User: The target is the ribosomal processing cysteine protease Prp from an unclassified Quinella.

Target sequence: MIVAEIYKQGDGKIIGFSVDGHANTAARGFDIYCAGASMMSQSTFLCLRDHLKRDFTWDAAHGRLMLRLKDPPDDKTEVAFQTMLIGMKELEKLAPQIIKVTEKNFLGGETK

Starting binder: MSEEEFRRRAKRFFREVAKRSPELREAAEELERAAEEDEENFLLKVNYGAFYIMLQARNDPELRELFIDAFQ

A model of the two together, with the target as the first chain:
Amino acid sequence: MIVAEIYKQGDGKIIGFSVDGHANTAARGFDIYCAGASMMSQSTFLCLRDHLKRDFTWDAAHGRLMLRLKDPPDDKTEVAFQTMLIGMKELEKLAPQIIKVTEKNFLGGETK
Amino acid sequence: MSEEEFRRRAKRFFREVAKRSPELREAAEELERAAEEDEENFLLKVNYGAFYIMLQARNDPELRELFIDAFQ
């Protein structure tokens, strides 16, 4: 099963995501949904790095893609993330047994 | 992967779809043109356009393999 988690801060703006795509290698048709999820996450990464020029962490270890903004989110990062989220939700509608999308609120790791 | 490599892969995918699918040809040609010309909107259009084509073609073995090759 592909699991996409979307992380939001207190005002509802997205600050990151993770996509775990290695959970079910035996399902026929999994490869096209994995490719779709990869396309959406990679284009979001390219947009943040190359067009918006934001600072973020990016990790692809253990079959999991993870991105977390270091810069504060703004209206432009929100457009990029919401575009990805909309696409991921459409994949979930088509194949709810293959992909799951969860949105989570970060209560913040802010100190002081 | 670089944005140039991602753009190249997307353009190739749209071109091959247009060659193989009369039904999808107009959409694929527009998306190939967008990948060539409209740098600000390209990544947005690729997300929706390639996804739309994948949905229409997912039961076509050749188009499935082209999509997987391009984006996985």

Advisor: Every structure and binding outcome here is a computed prediction, not a measurement.

User: Where does the variant with isoleucine in place of both Arg64 and Phe71 stand relative to the starting reference?

Advisor: Far behind in predicted binding. In the binder's fourth helix, Arg64 rests against the target's Ile32, while Phe71 lies on target Met39 and makes a backbone hydrogen bond to Ser38. The variant has no reliable pose. Isoleucine may cover Met39 less well than a ring does, but either substitution could be responsible.

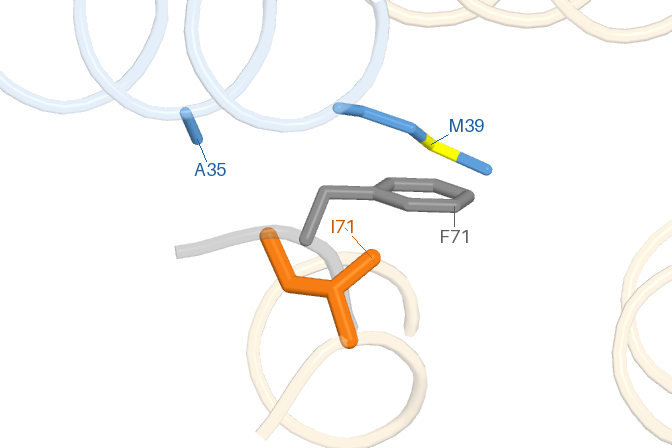
Isoleucine in place of Phe71 near target Ala35 and Met39, with the old side chain gray, the new one orange and target residues blue. These views use one predicted model apiece and draw its polar contacts as dashes; the discussion ignores those that don't recur across predictions.

User: Does isoleucine in place of Phe67, with methionine in place of Gln72, make the binder stick better?

Advisor: No, predicted binding is much worse. Phe67, in the fourth helix, spreads over the target's Ile32, Ala35, Gly36 and Met39, and the binder's terminal Gln72 touches Ala35. The variant cannot be placed with confidence. Small alanine and glycine leave room that a flat ring probably fills better than isoleucine, though this pair doesn't isolate that effect.

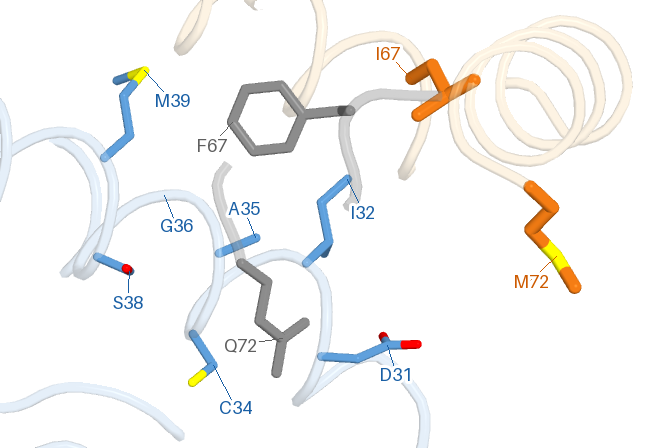
Isoleucine for Phe67 and methionine for Gln72, overlaid on the reference pose near target Ile32, Ala35, Gly36 and Met39.

User: Which direction does binding move with glutamate in place of Leu55 and histidine in place of Arg58?

Advisor: Nowhere; the prediction stays about flat. Both sit in the binder's third helix. Glutamate keeps leucine's contact with target Leu94, perhaps through its nonpolar stem. Histidine gives up arginine's faint contact with target Ile32 and Tyr33, and binder Tyr48 leaves target Thr83. Those contacts appear dispensable here, and the reference stays.

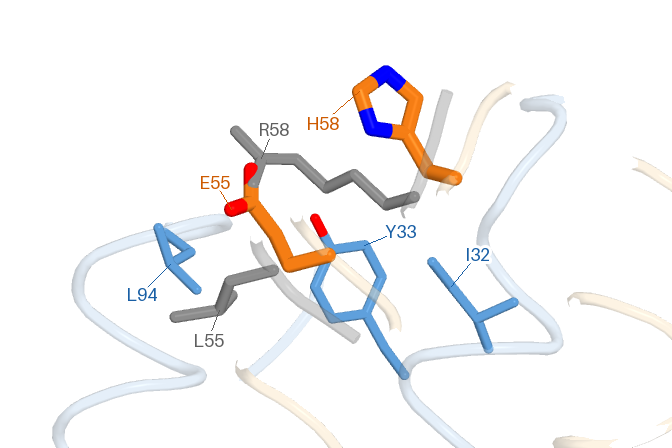
Glutamate for Leu55 and histidine for Arg58, with target Ile32, Tyr33 and Leu94.

User: Is complex formation favoured or disfavoured by isoleucine in place of Leu44?

Advisor: Neither; it is predicted to be essentially unaffected. Leu44, in the third helix, sits against the target's Thr83, whereas isoleucine only grazes Val79 and Thr83. A looser nonpolar fit seems tolerable here but gains nothing, so leucine stays.

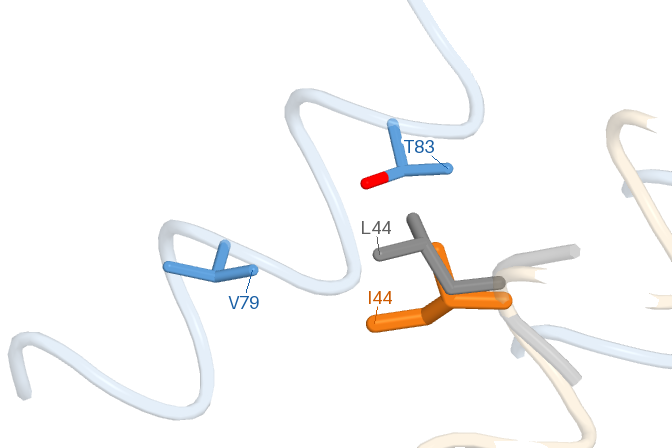
Isoleucine for Leu44, beside target Val79 and Thr83.

User: Say whether aspartate in place of Phe51 raises binding.

Advisor: It doesn't; it lowers predicted binding sharply. From the third helix, Phe51 reaches the target's Met40, Glu90 and Leu91, and with aspartate no dependable pose emerges. A short, charged side chain would be costly to bury in this largely nonpolar patch, and Glu90 would probably repel it.

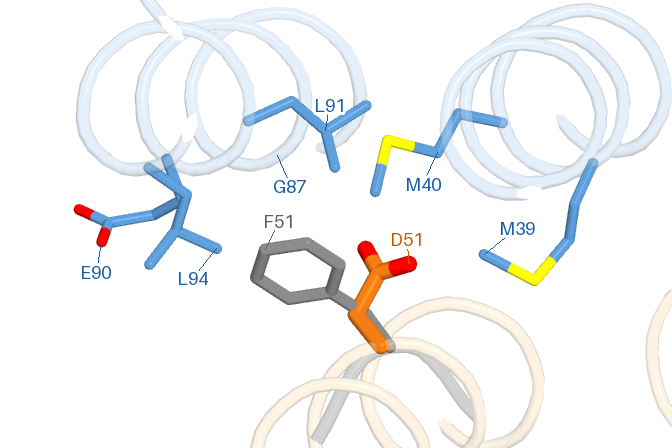
Aspartate for Phe51, overlaid on the reference pose near target Met40, Glu90 and Leu91.

User: Where does tyrosine in place of Phe6, with methionine in place of Arg64, leave the binder?

Advisor: Behind the reference in predicted binding, with an uncertain pose. Phe6, in the first helix, nestles against the target's Met39, Ser43 and Leu46, and Arg64 meets target Ile32. Tyrosine's hydroxyl may be hard to accommodate in that mostly nonpolar spot, but its effect can't be separated from methionine's.

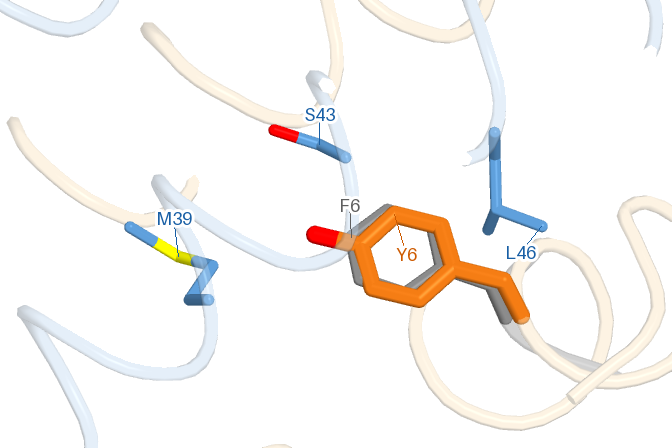
Tyrosine for Phe6, with target Met39, Ser43 and Leu46.

User: Does phenylalanine in place of Arg58 make the binder stick better?

Advisor: No, it makes predicted binding worse. Arg58 only brushes the target's Ile32 and Tyr33, yet the phenylalanine variant has no trustworthy pose. Such light contacts don't explain the loss, although a large, rigid hydrophobic group may fit this edge poorly.

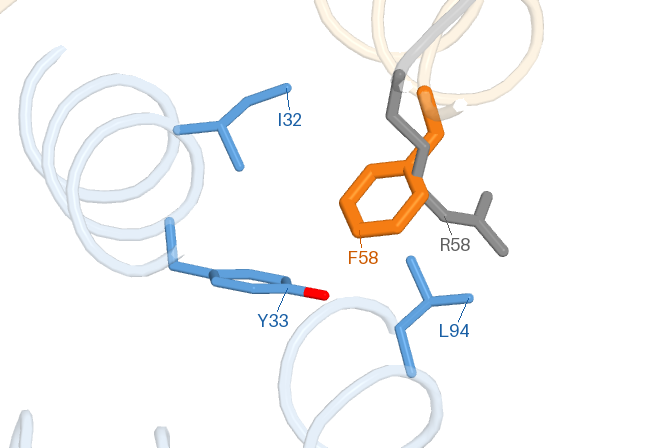
Phenylalanine for Arg58, near target Ile32, Tyr33 and Leu94.

User: Which way does binding move with methionine in place of Phe67?

Advisor: Steeply downward in the prediction, leaving no reliable pose. This substitution stands alone, so position 67 itself matters. Methionine is nonpolar too, which suggests that the target surface across Ile32, Ala35, Gly36 and Met39 needs the breadth and rigidity of the phenyl ring.

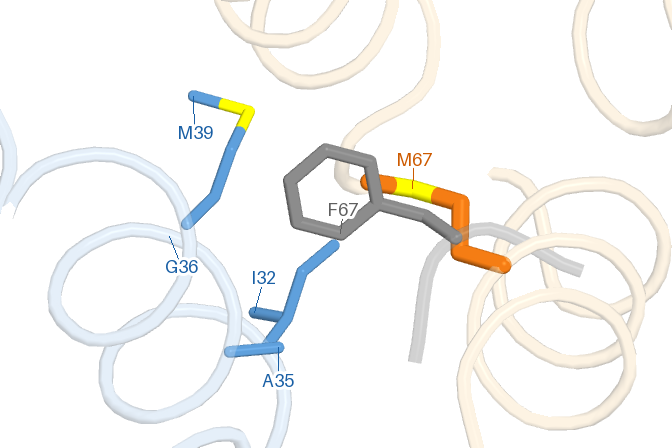
Methionine for Phe67, overlaid on the reference pose near target Ile32, Ala35, Gly36 and Met39.

User: Is complex formation favoured by phenylalanine in place of Leu44 together with tyrosine in place of Phe67?

Advisor: It is strongly disfavoured in the prediction, and the binder's placement is unresolved. Phenylalanine adds bulk where Leu44 meets target Thr83. Tyrosine keeps the ring at 67 but brings a hydroxyl to the nonpolar surface around target Gly36. Either crowding or an unpartnered polar group could account for the loss.

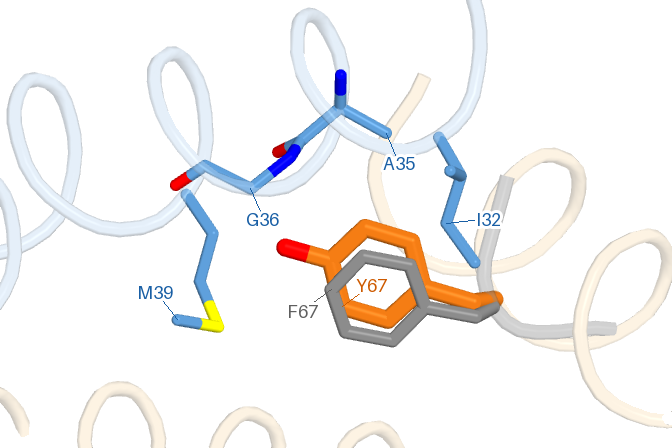
Tyrosine for Phe67, overlaid on the reference pose near target Ile32, Ala35, Gly36 and Met39.

User: Say whether glutamine in place of Leu43, with leucine in place of Asn47, raises binding.

Advisor: It doesn't; predicted binding falls a long way. In the third helix, Leu43 lies against the target's Leu46 and Cys47, while Asn47 touches target Met40 and hydrogen-bonds to Ser43. The variant has no dependable pose. Both substitutions plausibly mismatch their surroundings: glutamine puts an amide on a nonpolar patch, and leucine's side chain cannot bond to the serine.

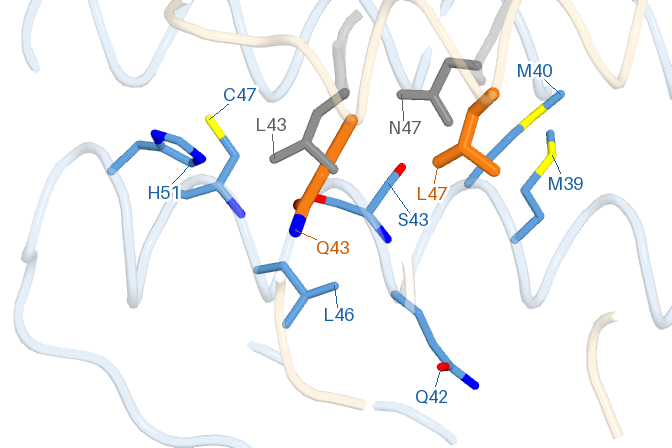
Glutamine for Leu43 and leucine for Asn47, overlaid on the reference pose near target Met40, Ser43, Leu46 and Cys47.

User: Where does the variant with tyrosine in place of Phe67 and valine in place of Gln72 stand?

Advisor: Far behind the reference in predicted binding, with no convincing pose. Both original residues touch target Ala35, and Phe67 also covers the neighbouring nonpolar surface. Tyrosine at 67 now features in two poor variants, which casts suspicion on its hydroxyl, though it never appears alone.

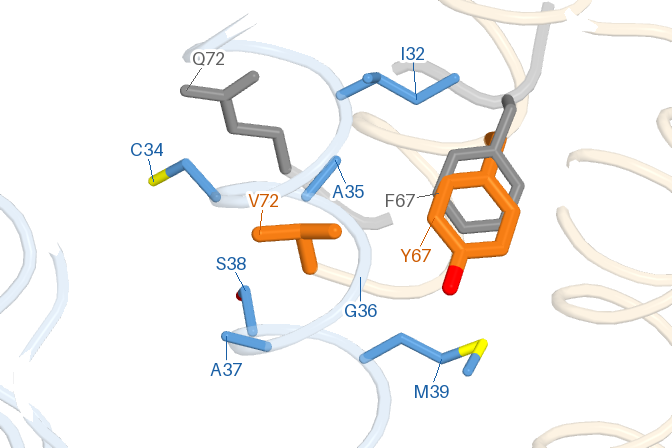
Tyrosine for Phe67 and valine for Gln72, overlaid on the reference pose near target Ile32, Ala35, Gly36 and Met39.

User: Does leucine in place of Phe51 make the binder stick better?

Advisor: Yes, it improves predicted binding, and this variant becomes the reference. Phenylalanine contacts the target's Met40, Glu90 and Leu91; leucine keeps Leu91 and settles against Gly87. Binder Leu43 also gains contact with target His51. Taken with the aspartate result, this suggests the site wants a nonpolar side chain, with a smaller one seating better than the ring.

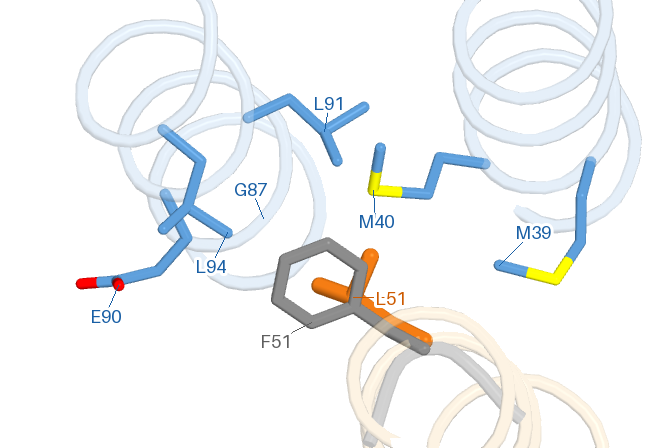
Leucine for Phe51, with target Met40, Gly87, Glu90 and Leu91.

User: Which direction does binding move with threonine in place of Asn47 and glutamine in place of Tyr52?

Advisor: Upward, by a large predicted margin, so both carry into the new reference. Threonine keeps asparagine's hydrogen bond to target Ser43 and its Met40 contact, and trades Thr83 for packing against Met39 and Ser43. Also in the third helix, Tyr52 has no lasting target contact, whereas glutamine hydrogen-bonds to target Glu90.

Binder Tyr48 now bonds to Glu90 too, while target His51 gains a backbone hydrogen bond with binder Glu40 and contact with binder Phe42. The fit seems to improve broadly, and neither substitution can take the credit alone.

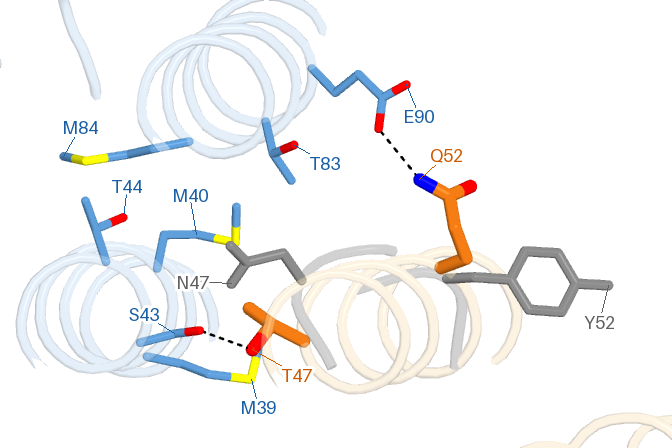
Threonine for Asn47 and glutamine for Tyr52, with target Met39, Met40, Ser43 and Glu90.

User: Is complex formation favoured or disfavoured by alanine in place of Arg64?

Advisor: Favoured, according to the prediction, and alanine joins the reference. Arginine leans on target Ile32, which alanine scarcely reaches, so added contact doesn't explain the gain. Alanine may stabilise the fourth helix or avoid the cost of confining a long side chain. The earlier isoleucine and methionine are both larger, but each came with another substitution.

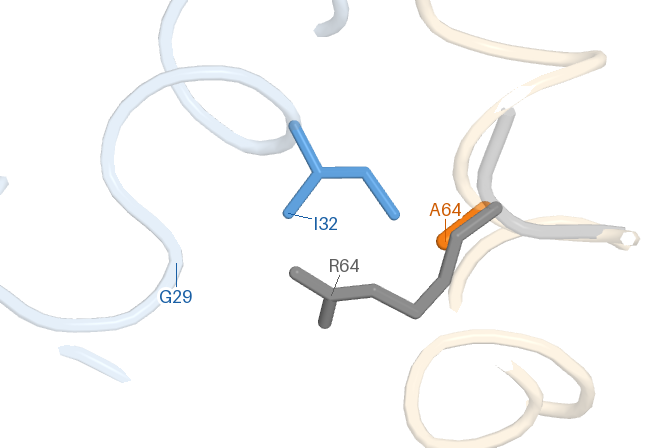
Alanine for Arg64, near target Gly29 and Ile32.

User: Say whether leucine in place of Thr47, with tyrosine in place of Gln52, raises binding.

Advisor: It doesn't; predicted binding drops greatly and the pose becomes unreliable. The pair removes the side chains that hydrogen-bond to target Ser43 and Glu90. Earlier references dock with Tyr52, whereas both variants with Leu47 fare badly, so leucine is the likelier cause, though this is not isolated.

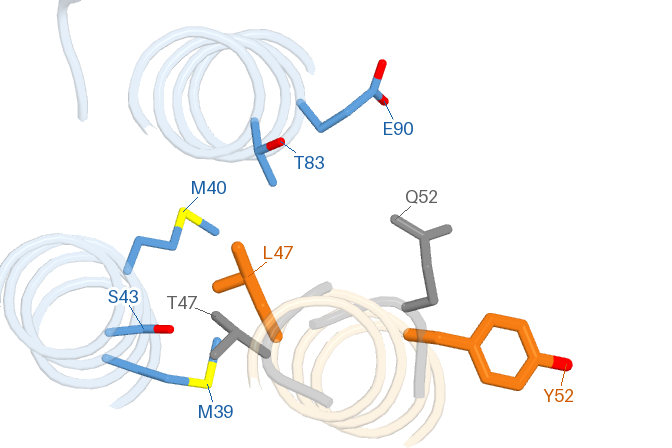
Leucine for Thr47 and tyrosine for Gln52, with target Met39, Met40, Ser43 and Glu90.

User: Where does glutamine in place of Arg58 stand relative to the reference?

Advisor: Behind it in predicted binding. In this reference, Arg58 lies against target Leu94. Glutamine instead hydrogen-bonds to target Tyr33, which binder Met54 now touches too. The new bond apparently doesn't make up for losing arginine's long reach to Leu94.

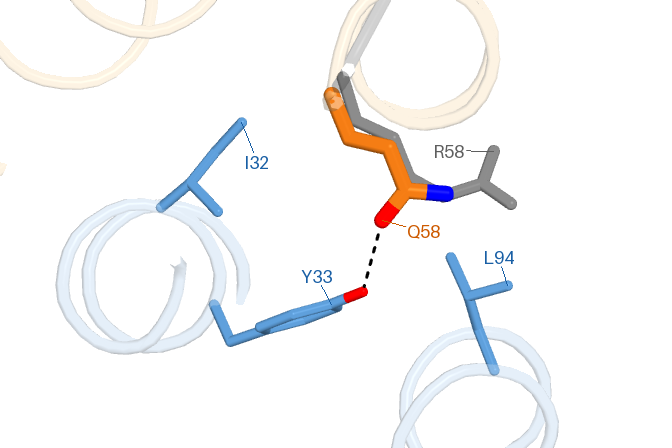
Glutamine for Arg58, with target Ile32, Tyr33 and Leu94.

User: Does aspartate in place of Ser2, with lysine in place of Glu3, make the binder stick better?

Advisor: No, predicted binding stays roughly where it is, as does the reference. In the opening loop, serine and aspartate alike only skim the target's Leu46 and Arg49. In the first helix, lysine contacts target Asp50 and removes Glu3's like-charge pairing with it, but loses the hydrogen bond and packing with target His51.

Binder Glu40 gains packing on His51 but loses its salt bridge to target Lys76, and binder Phe42 and Leu43 come away from His51. The gains and losses may simply cancel.

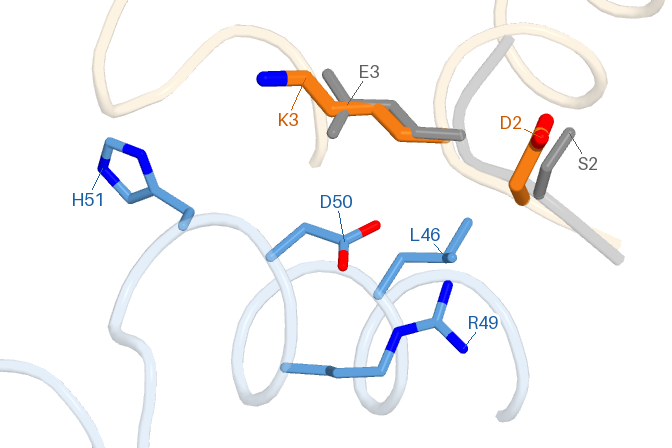
Aspartate for Ser2 and lysine for Glu3, with target Leu46, Arg49, Asp50 and His51.

User: Which way does binding move with methionine in place of Leu43?

Advisor: It stays about flat in the prediction, so leucine remains. Leucine contacts the target's Leu46, Cys47 and His51; methionine keeps Cys47 and reaches Thr44, Ala80 and Thr83. Binder Phe42 picks up target Ser43 and Leu46, but the Glu40 salt bridge and some packing by binder Leu44 and Thr47 are lost. This region seems to accept different nonpolar arrangements about equally.

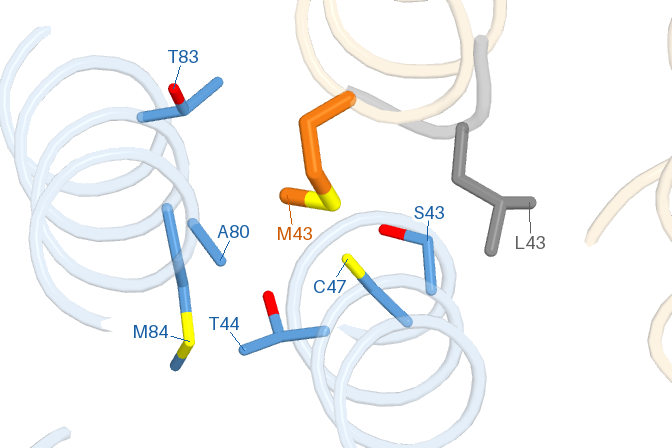
Methionine for Leu43, with the earlier binder overlaid on the new pose near target Thr44, Cys47, Ala80 and Thr83.

User: Which design is best overall, and what does this target want from a binder?

Advisor: The best carries Thr47, Leu51, Gln52 and Ala64. It has a confidently modelled interface and is predicted to bind far better than the start.

Final binder: MSEEEFRRRAKRFFREVAKRSPELREAAEELERAAEEDEENFLLKVTYGALQIMLQARNDPELAELFIDAFQ

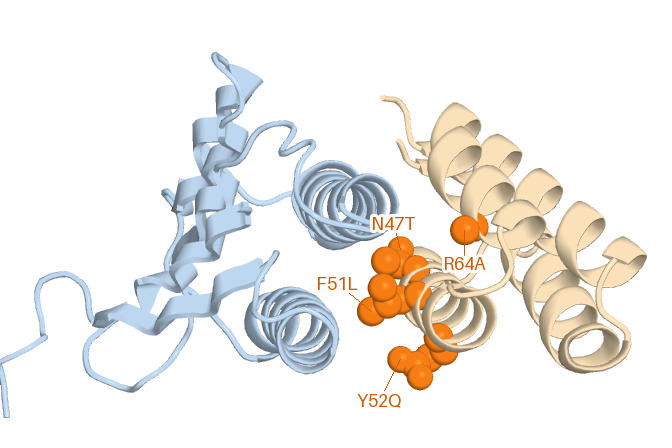
The final complex, with the target pale blue, the binder pale orange and side chains that differ from the start as orange spheres.

The predictions favour nonpolar coverage of the target's helices, with a shape suited to each site. Binder Phe67 lies over target Ala35 and Gly36, Leu51 fits against Gly87 and Leu91, and Leu43 or methionine covers Cys47. Binder Phe6 and Phe71 both meet target Met39 and look worth keeping, though neither is changed alone.

Among polar contacts, they favour a small hydrogen-bonding residue at binder position 47 for target Ser43, together with Gln52 and Tyr48 as partners for target Glu90. At the edges, they prefer alanine at 64 and arginine at 58.

They argue against aspartate at 51, methionine at 67, and phenylalanine or glutamine at 58. On the weaker evidence of paired substitutions, they also discourage leucine at 47 and isoleucine or tyrosine at 67.